# Fitting a minibinder to a bacterial carrier domain

A phenylalanine stands out from a helix of the target, a carrier domain-containing protein from Gammaproteobacteria, amid aliphatic side chains, serines and acidic residues. All structures and outcomes here are computed rather than measured, so real binding may differ.

The target sequence is: MCEKIIAILTTMKPEYEFAKDTELFESGLLDSFDLLVLVSEIEAQLAISIPGEGLVPENFVSPHVIGEYLKTIQG

The 94-residue starting minibinder is: SSLAEEIREDRREVRQLERALKVIEKFVSFLKNEGPKDPEAKRSALALARSLMRDFLRKVRRVERERPRVRGKARELRRKLLRIRRDFERAFPF

Predicted structure:
Amino acid sequence: MCEKIIAILTTMKPEYEFAKDTELFESGLLDSFDLLVLVSEIEAQLAISIPGEGLVPENFVSPHVIGEYLKTIQG
Amino acid sequence: SSLAEEIREDRREVRQLERALKVIEKFVSFLKNEGPKDPEAKRSALALARSLMRDFLRKVRRVERERPRVRGKARELRRKLLRIRRDFERAFPF
């Protein structure tokens, strides 16, 4: 899961390197529009529907955190 | 670049905006109907919603200005976002 998130991020921002613990937003690497793109790409590429209650900042701090959250909503 | 490439790029930009708007709609709906119970988490989530709407407006206005073939669609998406923001501000004035 985390590797798939890193792949999406790398496509969005090929000029950056992302690791499992990379702070995505506090670092300034992504802005809030990038969050919208990231969520939409996750939903499209991974066939996952992220509910509104999951769109809180705590779920998107790093690729590792995002991956762990997505596991909880898959089942 | 060719005209075909420009048309494909315009379509890609609109599709991205349409998907992004649906994400905003889901998040704002959650905040209006339930939202986090913890006051600090709620404050942070409301600030995020404001940032998302602000950045979406910046992007959609740029598309409306720079991409005439899709200006009508971009204007429609901007008006939808402004309606969502107005309803959000009524529910959460601060």
């Amino acid at each position: 899961m985390c590797e798939k998130i890193i792949a999406i991020l790398t496509t969005m921002k090929p000029e950056y390197e992302f690791a499992k613990d990379t702070e995505l937003f506090e670092s300034g690497l992504l802005d809030s529009f990038d969050l919208l793109v990231l969520v939409s790409e996750i939903e499209a590429q991974l066939a996952i529907s992220i509910p509104g209650e999951g769109l809180v900042p705590e779920n998107f701090v790093s690729p590792h955190v995002i991956g762990e959250y997505l596991k909880t909503i898959q089942g | 670049s060719s005209l075909a490439e420009e048309i494909r790029e315009d379509r890609r930009e609109v599709r991205q905006l349409e998907r992004a708007l649906k994400v905003i709609e889901k998040f704002v709906s959650f905040l209006k109907n339930e939202g986090p119970k913890d006051p600090e988490a709620k404050r942070s989530a409301l600030a995020l919603a404001r940032s998302l709407m602000r950045d979406f407006l910046r992007k959609v206005r740029r598309v409306e200005r720079e991409r005439p073939r899709v200006r009508g669609k971009a204007r429609e998406l901007r008006r939808k976002l402004l309606r969502i923001r107005r309803d959000f501000e009524r529910a959460f004035p601060f």

On the binder's first helix, Q16, L17, A20, V23 and I24 cover a patch that includes target F33, L36, V37 and V39. Binder R19 and K26 form salt bridges with target E41 and E43, while binder F27 and F30 reach target G52, E53 and L55. From the second helix, binder L52, D55 and K59 face the region around target S32 and F33.

Each candidate carries mutations in the binder and is compared with its parent sequence, the highest-ranked design up to that point.

## 1. L52I

Would the L52I candidate be expected to bind less well than the parent sequence? No, it is predicted to bind about as well.

Isoleucine keeps leucine's contact with target L36 but loses target S32, which gains a hydrogen bond from binder S51. The two isomers appear to cover this spot comparably, and the parent sequence stays.

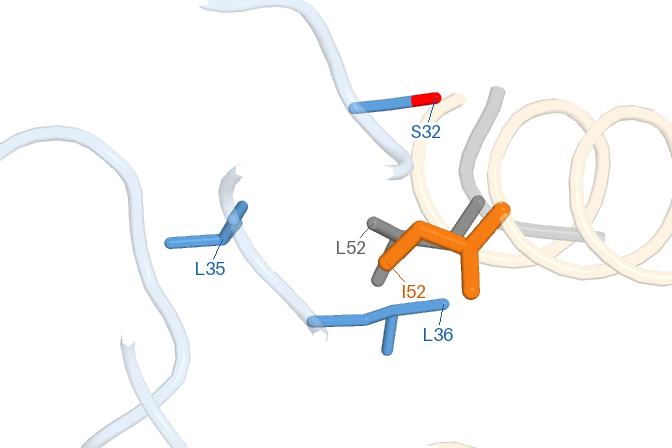
L52I is shown with the old side chain in gray, the new one in orange, and target S32, L35 and L36 in blue. Only one of the repeated predictions is pictured each time, with dashes for its possible hydrogen bonds; some don't hold up in repeat predictions, and the text doesn't count them.

## 2. V23M and S44V

Will V23M with S44V let the modelled binder engage the target more strongly? No, weaker binding is predicted, and both are dropped.

Binder V23 nestles against target L36, V39 and L55. Methionine keeps only V39 of these and reaches target E43, perhaps fitting the hydrophobic patch poorly. Binder position 44 makes no lasting contact either way, but its effect cannot be separated.

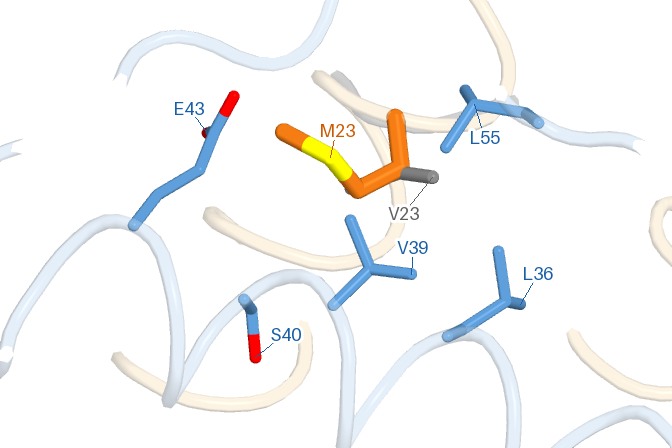
V23M is shown with target L36, V39, S40, E43 and L55.

## 3. R19W and K26V

Does R19W with K26V tend to improve or spoil predicted binding? It spoils it severely, and neither is kept.

In the parent sequence, these first-helix residues supply salt bridges to target E41 and E43, which neither tryptophan nor valine can form. The candidate cannot be placed reliably on the target, so its contacts offer no explanation, and neither mutation can be singled out.

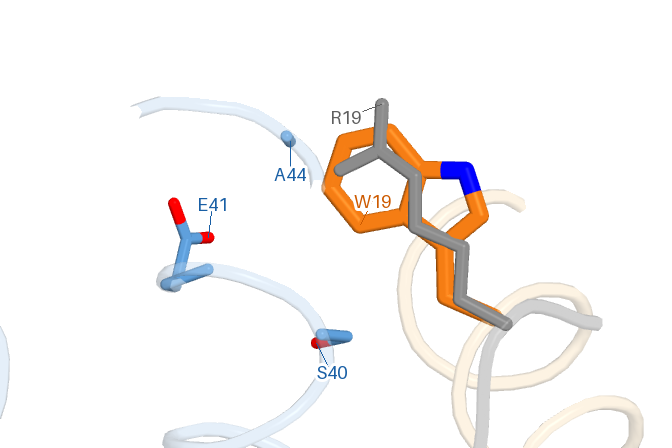
R19W is shown with target S40, E41 and A44.

## 4. D55I and K59E

Is the candidate with D55I and K59E predicted to be a better binder than the parent sequence? No, it is a far poorer one and is set aside.

Binder D55 hydrogen bonds to target S32, despite lying near the like-charged target D31. Isoleucine touches target S32 and F33, but its side chain cannot make that bond. Binder position 59 meets target F33 before and after. The missing bond is a plausible cause, though the pairing leaves this open.

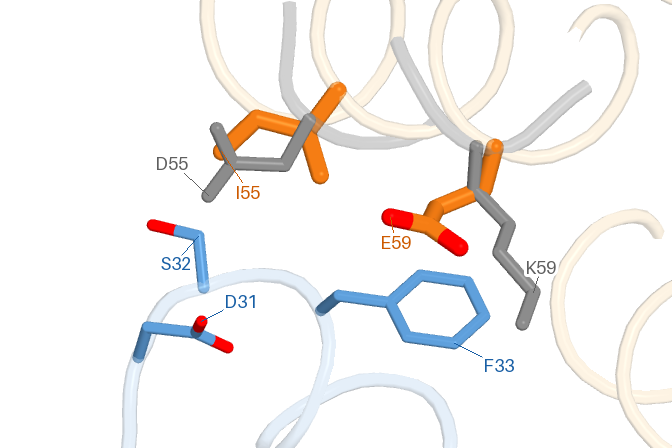
D55I and K59E are shown with target D31, S32 and F33.

## 5. K26L

Is K26L worse at binding than the parent sequence in the prediction? Yes, it is worse, so lysine stays.

Binder K26 forms a salt bridge with target E43 and a hydrogen bond to the backbone of target I50. Leucine makes no persistent contact, suggesting that this polar edge calls for lysine's reach and charged tip.

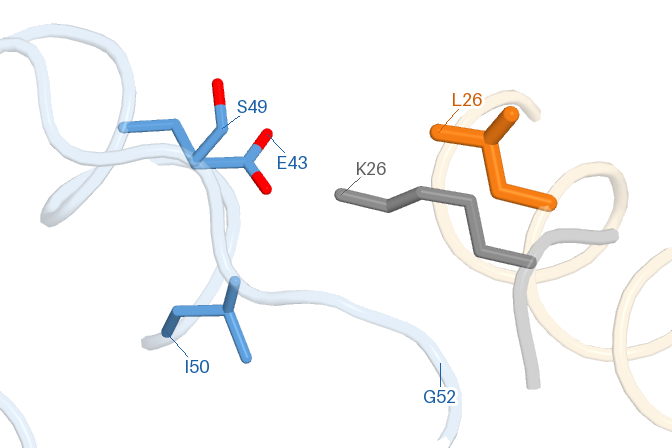
K26L is shown with target E43, S49, I50 and G52.

## 6. F27K

Would F27K be expected to bind less well than the parent sequence? No, predicted binding is about the same.

Binder F27 rests against target L55. Lysine preserves that contact and adds a hydrogen bond to the same residue's backbone, which may compensate for the missing ring. The parent sequence keeps phenylalanine.

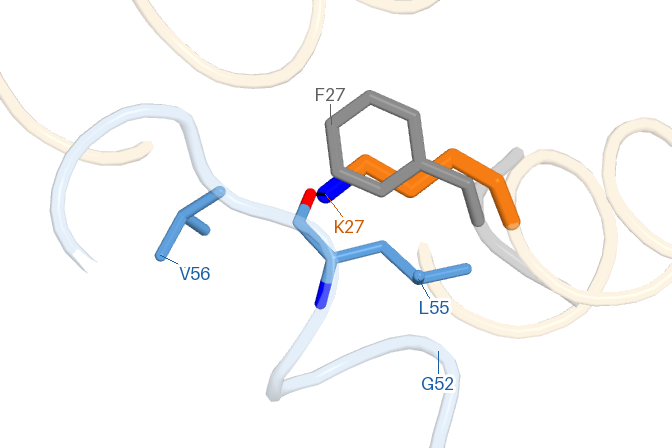
F27K is shown with target G52, L55 and V56.

## 7. L52M

Will L52M let the modelled binder engage the target more strongly? Yes, much stronger binding is predicted, and this candidate becomes the parent sequence.

Leucine touches target S32 and L36. Methionine lies against target L35 and L36 and makes a backbone hydrogen bond with target S32, while binder K26 gains contact with target P51. Since isoleucine brings no such benefit, a flexible, unbranched chain may be what lets the second helix settle.

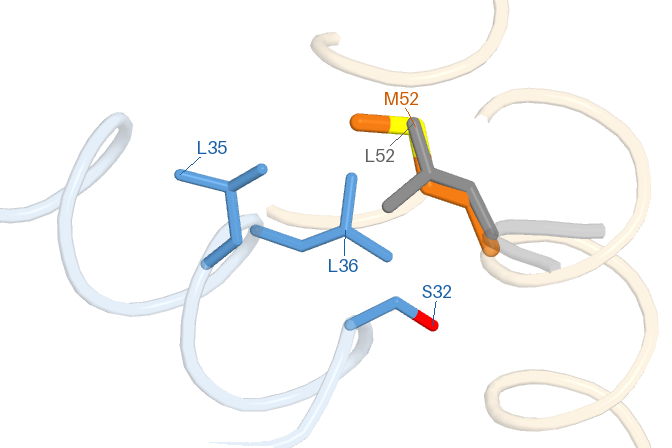
L52M is shown with target S32, L35 and L36.

## 8. K59L

Does K59L tend to improve or spoil computed binding? It spoils it by a wide margin and is discarded.

Leucine touches target F33, as lysine does, but contacts disappear elsewhere. Binder L17 leaves target F33, binder K26 leaves target P51, and binder M52 loses its backbone hydrogen bond with target S32. A branched hydrophobic residue here may shift how the whole binder sits.

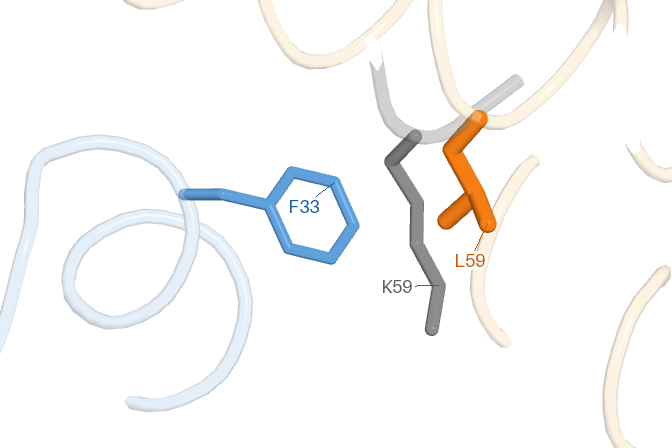
K59L is shown with target F33.

## 9. F30K

Is the F30K candidate predicted to be a better binder than the parent sequence? No, it is much poorer, and the mutation is dropped.

Near the end of the first helix, binder F30 covers target G52 and E53. Lysine meets target P51 and G52 instead, without forming a salt bridge. Binder V23, K26 and L48 also lose target L55, P51 and P57, respectively. A flat ring probably suits the backbone that glycine leaves exposed.

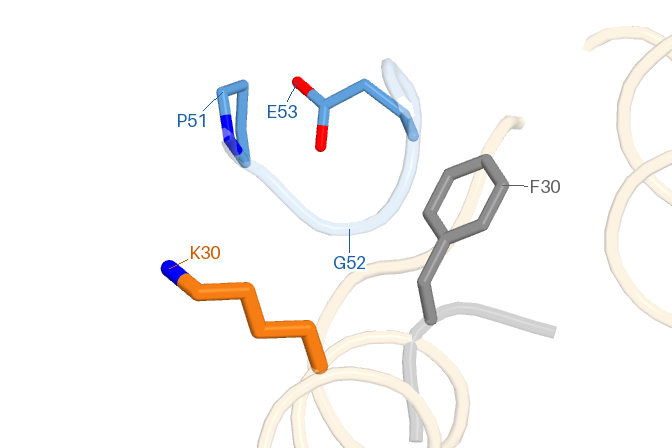
F30K is shown with target P51, G52 and E53.

## 10. F30Y and K59E

Is the candidate with F30Y and K59E predicted to be worse at binding? No, it is better, and both mutations enter the parent sequence.

Tyrosine keeps a ring over target G52 and E53, and glutamate stays against target F33. Nearby, binder R58 gains a salt bridge with target D31. Neither mutation can take sole credit, but K59E is acceptable here, which points toward D55I as the likelier problem in candidate 4.

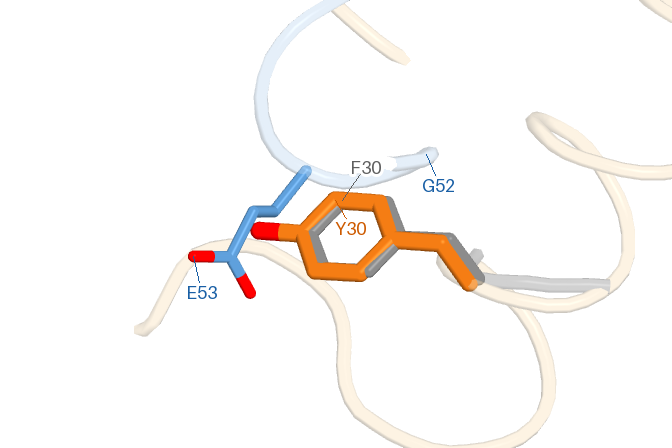
F30Y is shown with target G52 and E53.

## 11. L48D

Would L48D be expected to bind less well than the parent sequence? No, it is modelled as binding about equally well, and leucine stays.

On the second helix, binder L48 contacts target L35 and P57, whereas aspartate only grazes the proline. Binder V23 also loses target L55, and binder S51 loses its hydrogen bonds to target S32, although binder D55 now leans on that serine. The contacts do not explain why these losses cost so little.

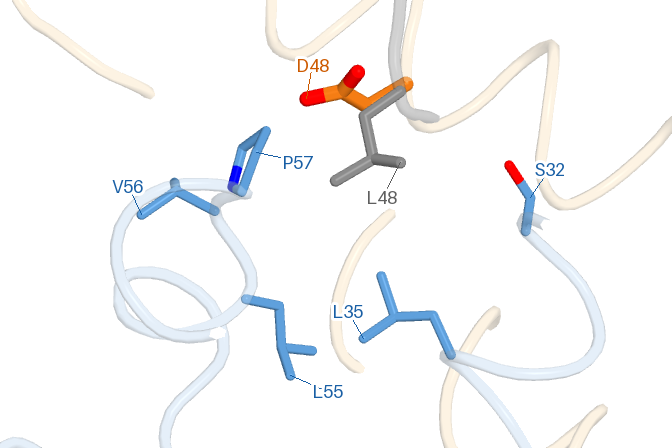
L48D is shown with target S32, L35, L55, V56 and P57.

## 12. R19G

Will R19G let the modelled binder engage the target more strongly? Yes, stronger binding is predicted, and R19G joins the parent sequence.

Arginine lies against target S40 and pairs with target E41, while glycine merely brushes the serine. Binder A20 and F27 gain contacts with target F33 and G52, as binder Q16, V23 and K26 lose target F33, L55 and P51, respectively. Removing bulk may let the first helix reseat, outweighing both the lost salt bridge and glycine's usual cost to a helix.

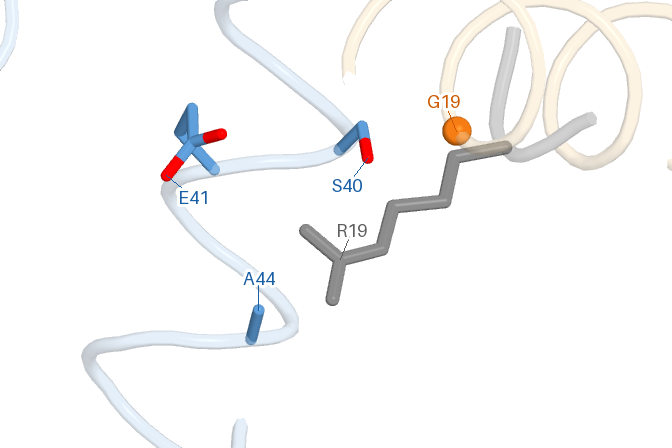
R19G is shown with target S40, E41 and A44.

## 13. E34D

Does E34D tend to improve or spoil predicted binding? It seems to do neither and is not kept.

Binder E34 sits in a loop close to target E53, another negative charge. The shorter aspartate has no consistent contact with the target, so any repulsion it relieves is probably minor.

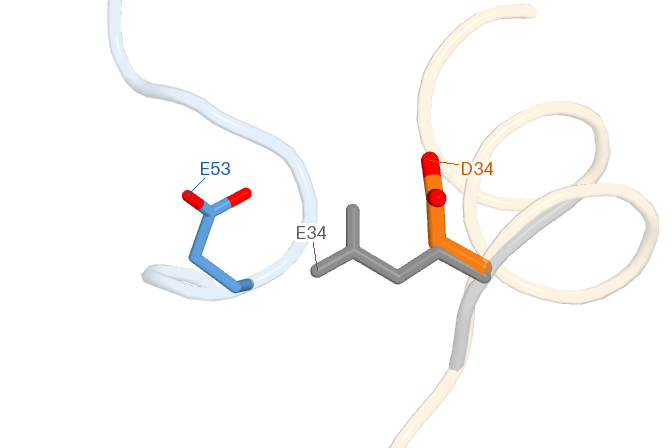
E34D is shown with target E53.

## 14. S29A and R78K

Is the candidate with S29A and R78K predicted to be a better binder than the parent sequence? No, they are on par, and the parent sequence stands.

Binder positions 29 and 78, on the first and third helices, do not engage the target before or after. Conservative mutations outside the contact surface plausibly leave the fit undisturbed.

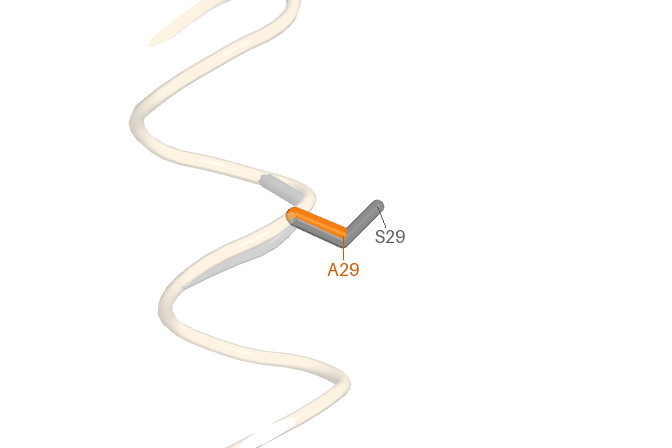
S29A is shown with no target residue near enough to draw.

## 15. I24F

Is I24F worse at binding than the parent sequence in the prediction? No, they are comparable, and isoleucine stays.

Both side chains reach target L36 from the first helix. With the ring present, binder M52, D55 and F56 gain contacts with target S32, D31 and L36, respectively, while binder F27 loses target G52. There appears to be room for a larger hydrophobic residue, but added contacts need not improve a design.

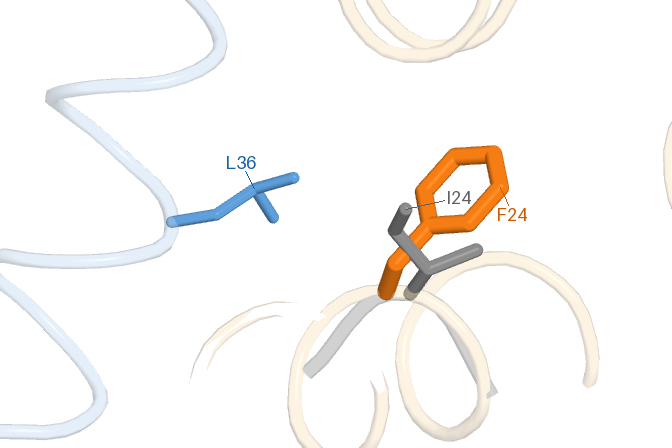
I24F is shown with target L36.

## 16. Y30R

Would Y30R be expected to bind less well than the parent sequence? Yes, it is predicted to bind less well, so tyrosine remains.

Tyrosine covers target G52 and E53. Arginine still touches the glycine and forms a salt bridge with the glutamate, and binder E34 no longer lies near that like charge. Together with F30K, this suggests that an aromatic face is worth more here than complementary charge.

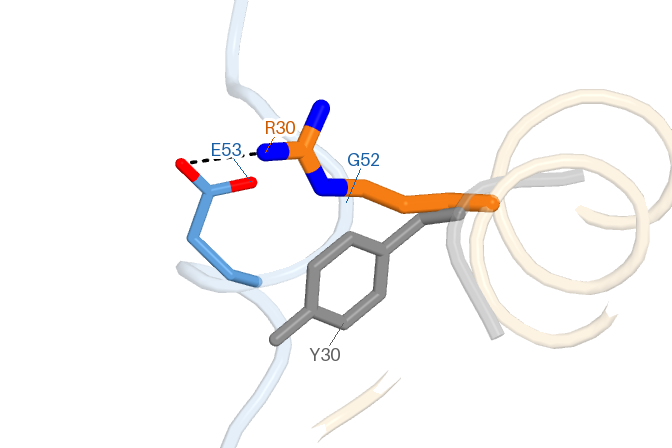
Y30R is shown with target G52 and E53.

## 17. E59R

Will E59R let the modelled binder engage the target more strongly? No, predicted binding is about as strong, and glutamate stays.

Both residues lie against target F33, presumably through their methylene groups. Reversing the charge makes little difference, so its sign seems unimportant at this second-helix position.

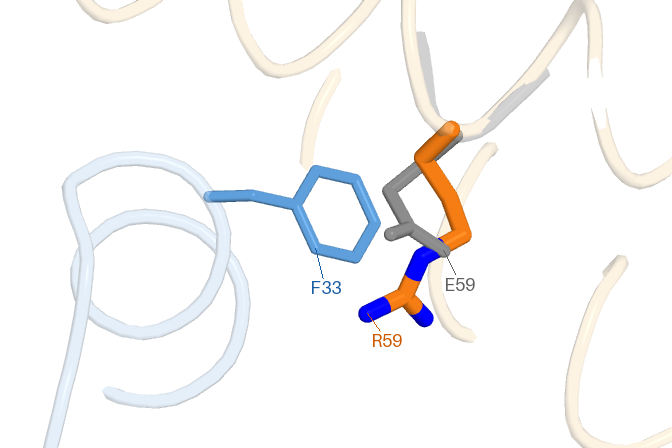
E59R is shown with target F33.

## 18. E59K and V70I

Does E59K with V70I tend to improve or spoil computed binding? It seems to do neither, and the parent sequence is unchanged.

Lysine keeps glutamate's contact with target F33, and binder loop position 70 stays out of the interface. Unless V70I masks an effect, lysine and glutamate are roughly interchangeable, hinting that F30Y contributes the gain in candidate 10.

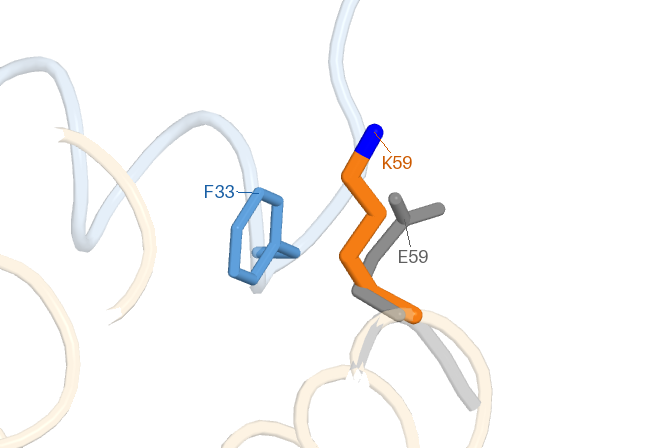
E59K is shown with target F33.

## 19. A20R and I24Y

Is the candidate with A20R and I24Y predicted to be a better binder than the parent sequence? No, it is far poorer, and neither mutation is kept.

Binder A20 tucks against target F33 and L36. Arginine instead meets target V37 and makes a backbone hydrogen bond with target S40, while tyrosine retains isoleucine's contact with target L36. Despite some gains elsewhere, binder Q16, L17 and F27 lose target V37, F33 and G52, respectively. Because I24F is tolerated, arginine's bulk is the likelier cause, though tyrosine's hydroxyl may contribute.

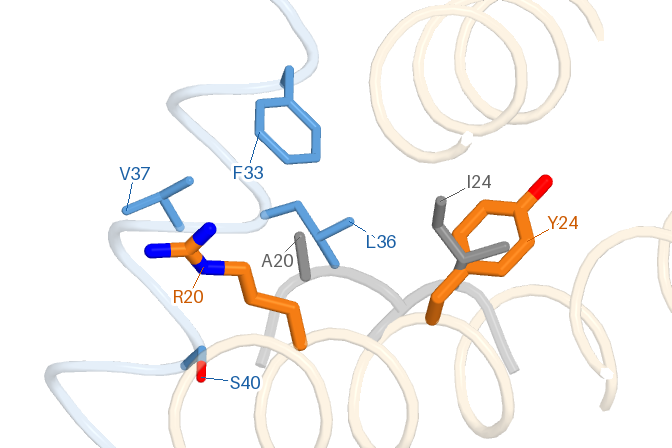
A20R and I24Y are shown with target F33, L36, V37 and S40.

## What this target wants from a binder

Candidate 12 is the best overall. It carries R19G, F30Y, L52M and K59E, has a confidently modelled interface, and is predicted to bind far better than the starting design.

Its sequence is: SSLAEEIREDRREVRQLEGALKVIEKFVSYLKNEGPKDPEAKRSALALARSMMRDFLREVRRVERERPRVRGKARELRRKLLRIRRDFERAFPF

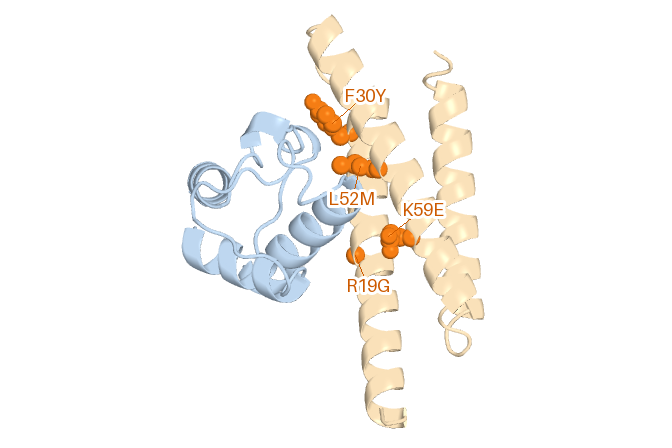
The final complex is shown with the target in pale blue, the binder in pale orange, and side chains that differ from the start as orange spheres.

The predictions favor a hydrophobic center over target F33, L36 and V39, built from binder L17, A20, V23, I24, M52 and F56. Methionine at binder position 52 gives the clearest gain, and position 24 accepts isoleucine or phenylalanine. Compact residues seem preferable at binder positions 20 and 23, although that evidence comes from paired mutations.

Around this center, they favor glycine over arginine at binder position 19, lysine at 26 to reach target E43 and I50, and an aromatic ring at binder position 30 over target G52 and E53. Binder position 55 probably benefits from hydrogen bonding to target S32, and binder position 59 accepts a long side chain of either charge beside target F33.

The predictions argue against leucine at binder positions 26 and 59, against trading the ring at 30 for a positive charge, and, less certainly, against a bulky residue at 20 or a hydrophobic one at 55.